# Editing a minibinder against an EAL domain-containing protein

The target was an EAL domain-containing protein from Promicromonospora soli.

Target sequence: MISSVAVRIESAELTGEELSELLGPSTWHADRDSLVSARRPDGPRRQMTTWIKESSVSSDEISVHVDSLQDVMRAANHARTQGVDITIDLTFMVEAREMGFIVALEVGLLKRLAELGCGLVADVYNSSTD

Starting binder: RRRYFDPDDPSALVVRVRVSPDGDRHRYEFRIDELLAAVAAAEALPGAPTEAVVFRYNPFDNEFRFYFELR

Folding the sequences together gives this model.
């Protein structure tokens, strides 16, 4: 079951506020060189700014989420083609149950993602333990 | 070298992807150019499906497998 879909943008050069100036408001962001965990002040720091915009729609179809996010994805891809150093990924979280799961990726969806200049990332977690 | 079909199901293509574990979560990164190349290879095979790539996860194999399904 797909539990969330988001656009993730990473940059070695820009802050989250600078990305928001290009793309509109994020759901959340964290700047390069910020602490990964505030609980560990001597812990690791982020190597890249991470900027996240979550899909606001509910659907088991990834294409529906892409429809809701495509304006942000297009703006990001345009900035990248103009020389802004960013990477763009469509990310989705999948809850795997005891029998696994199936997600269908239509060829048309893959072509849309290619045209939008983005990669695809699945974060899979097992929630069979509740 | 990636495998593009399942020998037990010649109508399906299997693309193995690298797993990046992160605690209770497994992160799978896909290259769209590789997926589209697998689609093109599948379209060159007789009887291959052309409408969808099915992303199947088996937690016991520690691998993701992609299957093309005829629709």
């Amino acid at each position: 079951m797909i539990s969330s879909v988001a656009v993730r943008i990473e940059s070695a050069e820009l802050t989250g506020e600078e990305l928001s100036e290009l793309l509109g408001p994020s759901t959340w962001h964290a700047d390069r060189d910020s602490l990964v965990s505030a609980r560990r002040p001597d812990g690791p720091r982020r190597q890249m700014t991470t900027w996240i915009k979550e899909s606001s729609v509910s659907s088991d179809e990834i294409s529906v989420h892409v429809d809701s996010l495509q304006d942000v994805m297009r703006a990001a891809n345009h900035a990248r083609t103009q020389g802004v150093d960013i990477t763009i990924d469509l990310t989705f979280m999948v809850e795997a149950r005891e029998m696994g799961f199936i997600v269908a990726l239509e060829v048309g969806l893959l072509k849309r993602l290619a045209e939008l200049g983005c990669g695809l990332v699945a974060d899979v977690y097992n929630s069979s333990t509740d | 070298r990636r495998r593009y079909f399942d020998p037990d199901d010649p109508s399906a293509l299997v693309v193995r992807v690298r797993v990046s574990p992160d605690g209770d979560r497994h992160r799978y990164e896909f290259r769209i150019d590789e997926l589209l190349a697998a689609v093109a290879a599948a379209e060159a095979l007789p009887g291959a499906p052309t409408e969808a790539v099915v992303f199947r996860y088996n937690p016991f194999d520690n691998e993701f497998r992609f299957y093309f399904e005829l629709r």

All structures and effects on binding described here were computed, and none was measured.

## 1. L35R and L36V

The binder's Leu35 and Leu36, in its first helix, both rested on target Leu110, and Leu36 also met target Lys111. The predicted effect of L35R with L36V was weaker binding than that of the parent, the best design so far.

The variant could not be placed on the target with confidence. A charge beside a nonpolar patch and a shorter neighbouring side chain may each have spoiled the packing, and neither edit was kept.

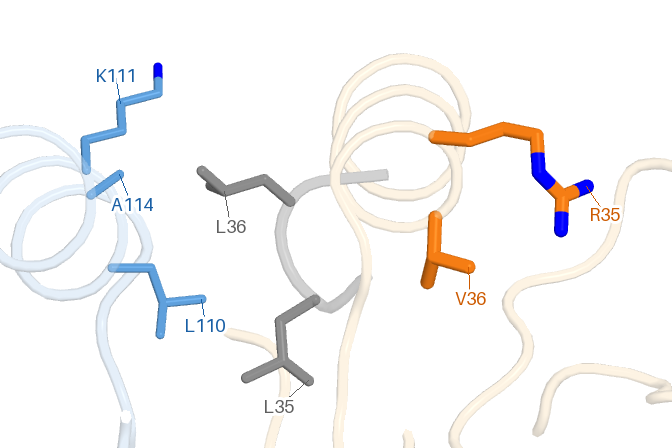
L35R and L36V laid onto the parent's pose, with old side chains gray, new ones orange, and target Leu110, Lys111 and Ala114 blue. These views use one predicted model apiece and draw its polar contacts as dashes; the text follows the consensus of the predictions, so the two can differ.

## 2. V53Y

Val53, in the binder's fourth strand, shared a backbone hydrogen bond with target Leu105. When V53Y was tried, predicted binding held steady.

The tyrosine packed against target Leu105, while the backbone bond was no longer seen. One contact may have offset the other, and the parent was retained.

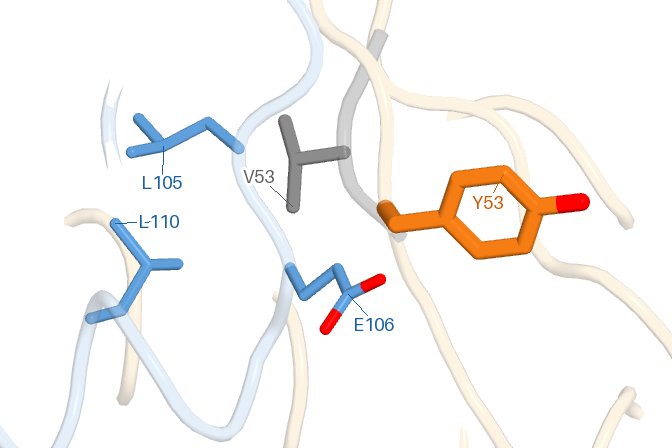
V53Y with target Leu105, Glu106 and Leu110.

## 3. E29F, F30R and F55D

In the binder's third strand, Glu29 touched target Val121, while Phe30 lay on target Leu120 and Ala122 and bonded to the Leu120 backbone. In the fourth, Phe55 met target Phe92, Phe101, Val103 and Leu105 and bonded to the Val103 backbone. Together, E29F, F30R and F55D gave a binder predicted to be looser than the parent.

No reliable pose emerged, and the edits were dropped. Two aromatic rings facing a hydrophobic surface had become charged groups, which were probably costly to bury.

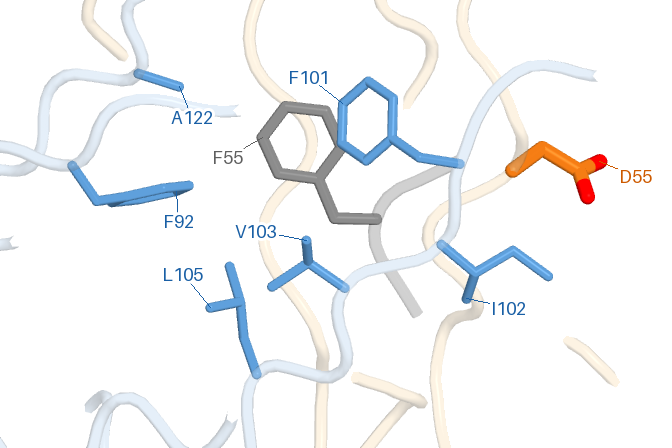
F55D laid onto the parent's pose, with target Phe92, Phe101, Val103 and Leu105.

## 4. A52D

Ala52, in the binder's fourth strand, only grazed target Leu105, Glu106 and Val107. The computed verdict on A52D was that it was inconsequential.

The aspartate lay near the like charge of target Glu106. Water may have screened the repulsion, but nothing was gained and alanine stayed.

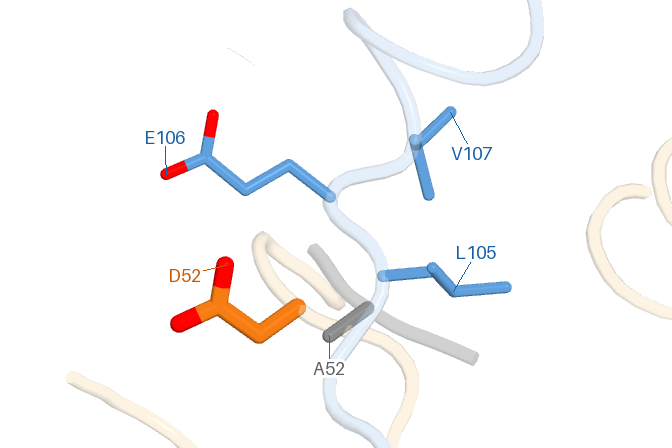
A52D with target Leu105, Glu106 and Val107.

## 5. I32Y

Ile32, in the binder's first helix, sat against target Leu110, Leu113, Ala114 and Leu120. Given I32Y, the binder was expected to bind no differently.

The tyrosine instead hydrogen-bonded to target Arg80 and lay against Arg80, Gly117 and Cys118. Binder Leu35 and Leu36 left target Leu110, which binder Val39 picked up. The new contacts seem to have balanced those lost, and the parent stood.

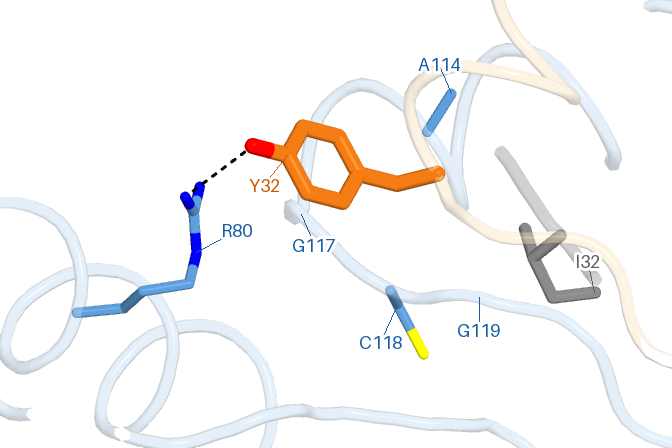
I32Y, with the parent laid onto the new pose, near target Arg80, Gly117 and Cys118.

## 6. Y28L and L36D

Tyr28, in the binder's third strand, paired with the backbone of target Ala122 and leaned on target Val124. Binder Leu36 covered target Leu110 and Lys111. In predicted binding, Y28L with L36D was a step backward from the parent.

The pose was uncertain, and the pair was discarded. Aspartate suits neither a helix nor a leucine contact well, although loss of the tyrosine ring could also have contributed.

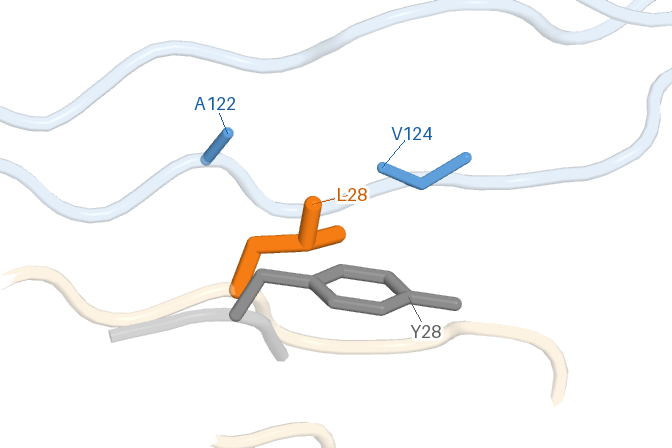
Y28L with target Ala122 and Val124.

## 7. Y28F and I32W

Binder Tyr28 lay on target Val124, and binder Ile32 among target Leu110, Leu113, Ala114 and Leu120. The expected effect of Y28F with I32W was to weaken binding.

No dependable pose was found, and neither edit was kept. Tryptophan may have been too bulky even where tyrosine had been tolerated, but its effect was not separated from loss of the hydroxyl at binder position 28.

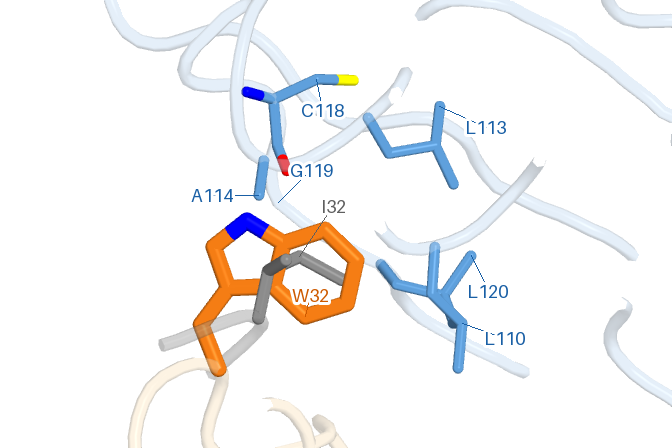
I32W with target Leu110, Leu113, Ala114 and Leu120.

## 8. T50V

Thr50, in the loop before the binder's fourth strand, made only glancing contact with target Val107. When T50V was tried, predicted binding rose sharply.

The valine packed against target Val107. Elsewhere, binder Phe30 reached target Phe92, and binder Phe55 ceased to pack against target Val103. Valine has nearly the shape of threonine, with a methyl in place of the hydroxyl, so the gain probably came from offering a wholly nonpolar surface to a nonpolar partner. This variant became the parent.

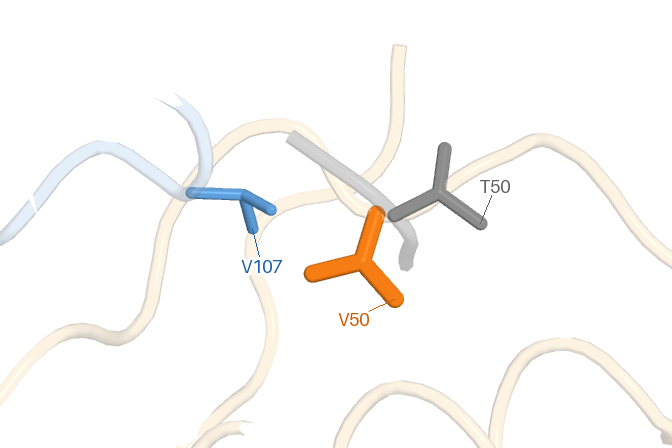
T50V with target Val107.

## 9. I32L

In the new parent, binder Ile32 touched target Leu110, Leu113, Gly119 and Leu120. I32L produced a binder modelled to be about as tight as the parent.

The leucine kept target Leu113 and Leu120, and binder Asp24 gained a backbone hydrogen bond with target Asn126. The patch apparently accepted either branching of the side chain. Isoleucine was retained.

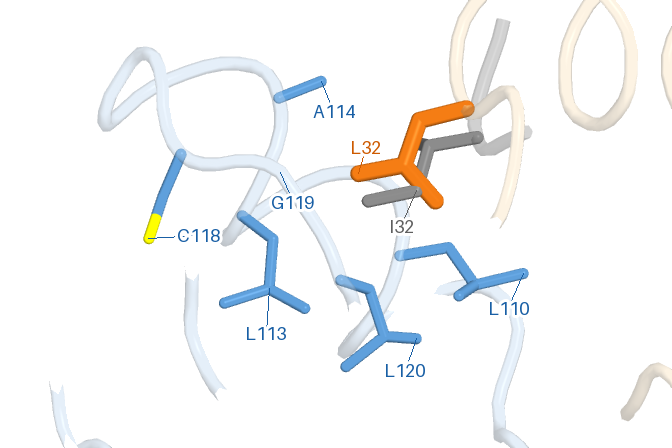
I32L with target Leu110, Leu113, Gly119 and Leu120.

## 10. Y28F, I32N and E51R

Binder Tyr28 and Glu51, the latter in the fourth strand, made backbone hydrogen bonds with target Ala122 and Val107 respectively. Binder Ile32 occupied the target's leucine-rich patch. The computed verdict on Y28F, I32N and E51R together was that they were detrimental.

Both backbone bonds survived. Binder Phe28 touched target Val124, Arg51 formed a salt bridge with target Glu106, and Asn32 exchanged hydrophobic packing for a hydrogen bond to the backbone of target Cys118. The new polar contacts may not have repaid that lost packing. The parent was unchanged.

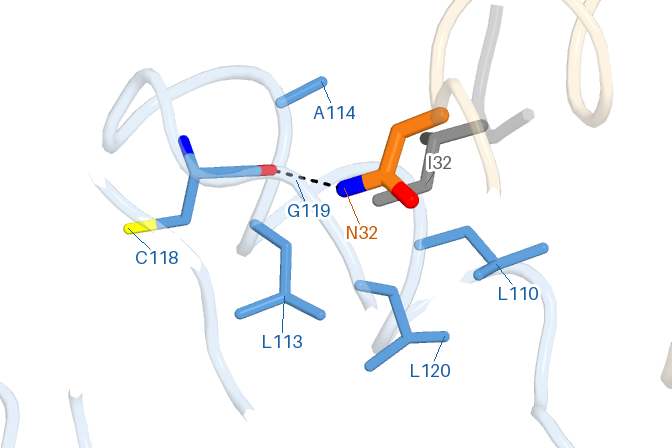
I32N with target Leu110, Leu113, Cys118 and Leu120.

## 11. V50T, R56Q and F64H

The binder's Val50 rested on target Val107, its fourth-strand Arg56 on target Ile102, and its fifth-strand Phe64 on target Phe101. Given V50T, R56Q and F64H, the binder was expected to bind far worse.

All three packing contacts faded, and a new salt bridge from binder Glu43 to target Lys111 did not compensate. Undoing T50V plausibly explained much of the fall, leaving the cost of the other two edits unknown. None was carried forward.

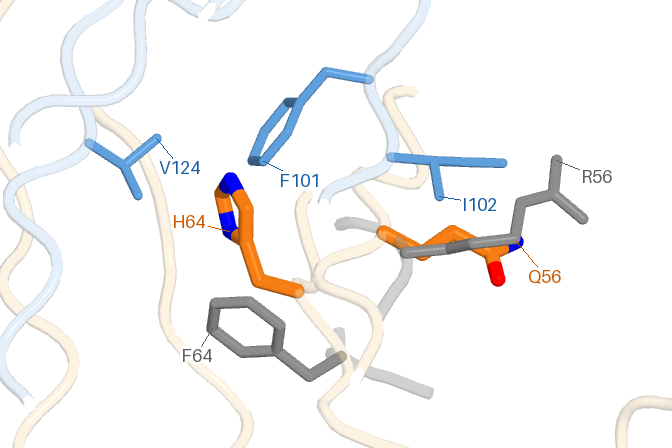
R56Q and F64H with target Phe101, Ile102 and Val124.

## 12. D24R, V50I and F55G

Asp24, in a binder loop, brushed target Val124, Tyr125 and Asn126. Binder Val50 lay on target Val107, while binder Phe55 touched target Leu105 and paired with the backbone of target Val103. In predicted binding, D24R, V50I and F55G together were an improvement over the parent.

Binder Arg24 and Ile50 made only light contact, and Gly55 kept the backbone bond. The new contacts lay elsewhere: binder Phe30 reached target Val103, and binder Pro59 met target Arg97 and made a backbone hydrogen bond to target Asn126. Removing the ring may have let the binder settle differently, but no single edit could be credited. This variant became the parent.

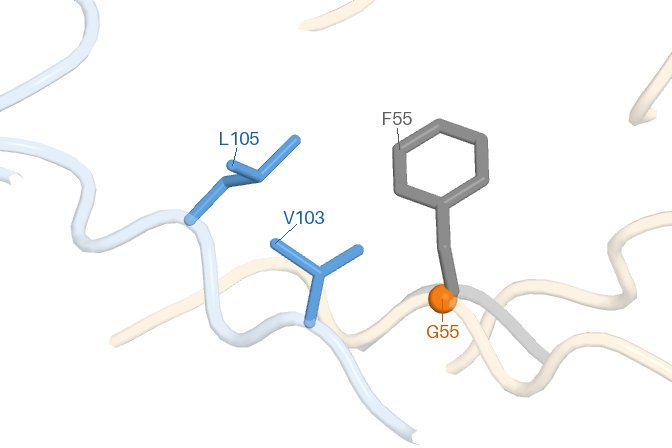
F55G with target Val103 and Leu105.

## 13. L36F and F60Q

Binder Leu36 lay on target Leu110 and Lys111, and Phe60, in the loop after the binder's fourth strand, lay on target Glu98. The predicted effect of L36F with F60Q was much weaker binding.

Binder Phe36 kept only target Lys111, and Gln60 found no lasting partner. Binder Phe30 also lost target Val103 and Ala122. A poorly fitting ring between the helices, a loosened loop or both could have been responsible. The pair was dropped.

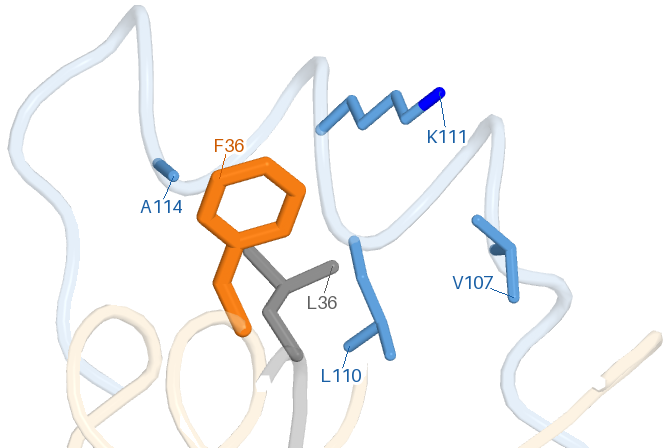
L36F with target Val107, Leu110, Lys111 and Ala114.

## 14. Y28L, E51R and F60T

Binder Tyr28 paired with target Ala122 and touched target Val124, binder Glu51 paired with target Val107, and binder Phe60 covered target Glu98. When Y28L, E51R and F60T were tried, predicted binding dropped steeply.

Binder Leu28 preserved the tyrosine's contacts and Arg51 added a salt bridge to target Glu106, but Thr60 made no stable contact. This second large loss after replacing Phe60 with a small or polar residue suggested that its ring mattered, although neither variant isolated it. The parent stayed.

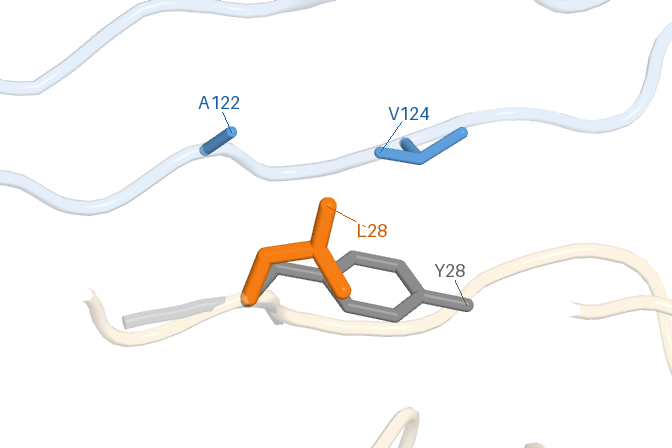
Y28L with target Ala122 and Val124.

## 15. E29K and P59H

Binder Glu29 scarcely reached target Leu120 and Val121. Pro59, in the binder loop, nestled against target Arg97, Glu98, Gly100 and Ser128 and hydrogen-bonded through its backbone to target Asn126. E29K with P59H yielded a binder predicted to be looser than the parent.

The lysine formed a salt bridge with target Asp89 and lay on target Val121. The histidine bonded to the backbone of target Glu98 and touched Glu98 and Asn126, while binder Asn62 lost its hydrogen bond to target Asn126. Proline's compact, rigid ring may have been worth more than the added polar contacts. Neither edit was kept.

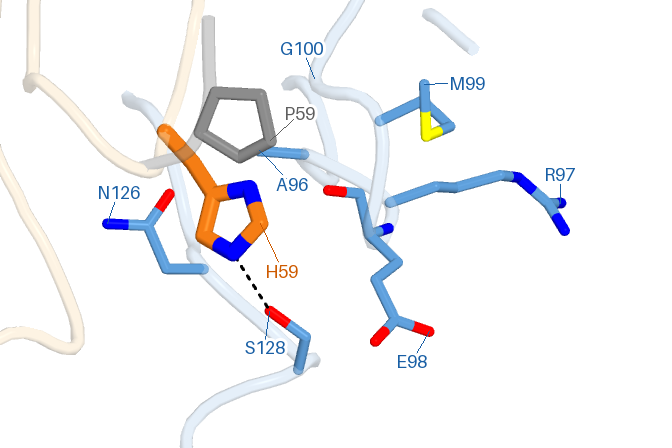
P59H with target Arg97, Glu98, Gly100, Asn126 and Ser128.

## 16. I32L and I50V

Binder Ile32 touched target Leu110, Leu113 and Gly119, and binder Ile50 skimmed target Val107. The computed verdict on I32L with I50V was that the pair made little difference.

The leucine lay on target Leu113 and Leu120, and the valine restored packing against target Val107. Similar aliphatic side chains appeared interchangeable at both positions, and the parent was retained.

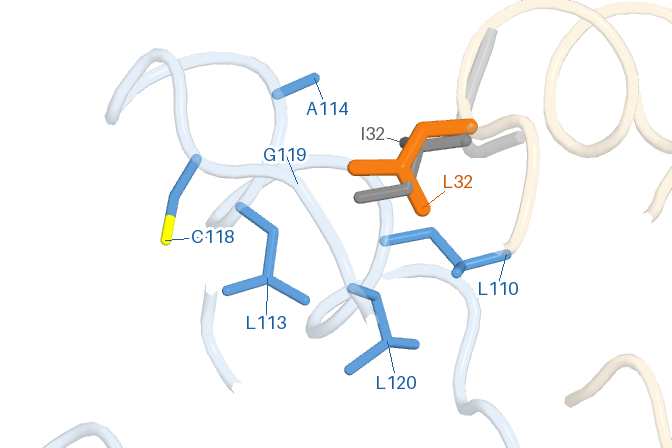
I32L with target Leu110, Leu113, Gly119 and Leu120.

## 17. R27V and E29H

Arg27, in the binder's third strand, touched target Val121 and formed a salt bridge with target Asp123, but also lay near the positive charge of target Arg8. Binder Glu29 only brushed target Leu120 and Val121. Given R27V and E29H, the binder was expected to bind better.

The valine made little contact, while the histidine packed against target Val121. Binder Arg25 took over the salt bridge with target Asp123, and binder Ile32 gained target Leu120. The pair may thus have relieved a repulsion while neighbours replaced the contacts of Arg27, though the two contributions were not separated. Both edits were carried forward.

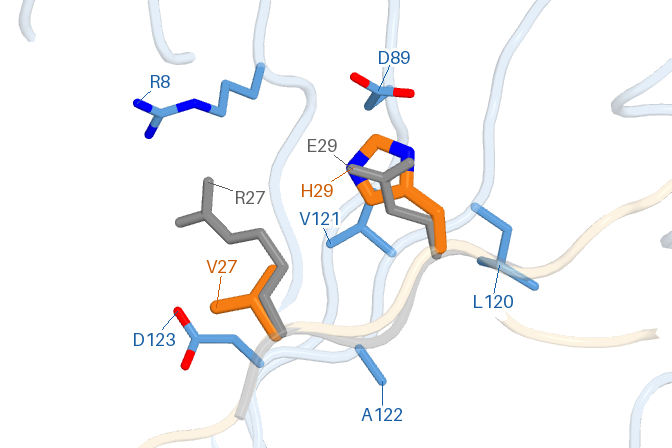
R27V and E29H with target Arg8, Asp89, Val121 and Asp123.

## 18. R18Y

Arg18, in the binder's second strand, had no persistent contact with the target. In predicted binding, R18Y was neither a gain nor a loss.

The tyrosine also found no partner, presumably because this position lay outside the interface. The edit was not kept.

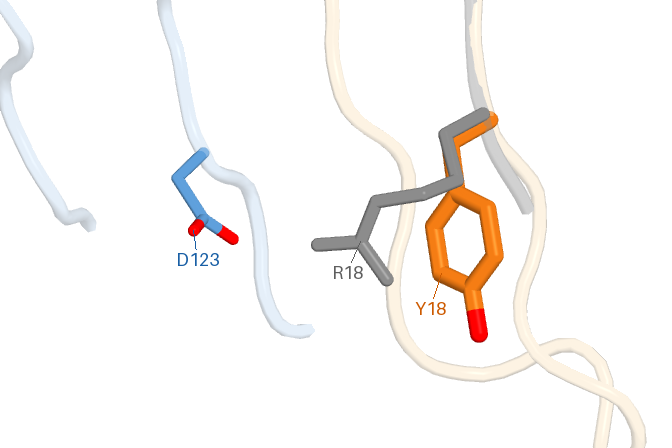
R18Y with target Asp123.

## The final design and what the predictions favored

The best design was variant 17, which carried D24R, R27V, E29H, T50I and F55G relative to the start. It was predicted to bind far better than the starting binder, and its interface was modelled with confidence.

Final binder: RRRYFDPDDPSALVVRVRVSPDGRRHVYHFRIDELLAAVAAAEALPGAPIEAVVGRYNPFDNEFRFYFELR

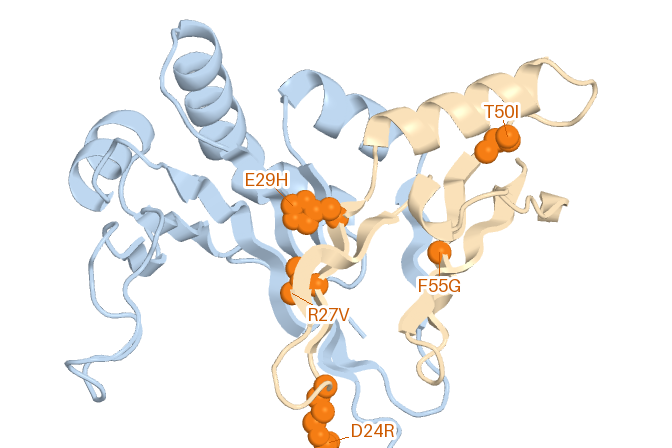
The whole final complex, with the target pale blue, the binder pale orange, and side chains that differ from the start as orange spheres.

The predictions favored a binder that paired its backbone with two target strands. Binder positions 24, 26, 28 and 30 ran along target Asn126 to Leu120, and positions 51, 53, 55 and 57 along target Val107 to Phe101. Such pairing need not depend on a side chain, and glycine sufficed at position 55. The binder's aromatic Phe30 and Tyr57 covered the adjoining hydrophobic surface, including target Phe92, Phe101 and Leu105.

The clearest preference was for an aliphatic residue, valine or isoleucine, over threonine at binder position 50, beside target Val107. In the binder's helix, the predictions favored keeping Leu35 and Leu36 against target Leu110, while position 32 accepted isoleucine, leucine or, with rearrangement, tyrosine. They also favored keeping the binder's rigid Pro59 and aromatic Phe60 against the target loop around Glu98. Valine at binder position 27 with histidine at 29 was preferred to the original charged pair, with binder Arg25 serving target Asp123.

The predictions argued against charged or small polar residues at the binder's hydrophobic contacts, and against larger rings such as Trp32 or Phe36, although most of this evidence came from combined edits. New salt bridges did not rescue the variants that gave up packing at binder positions 32, 50, 59 or 60.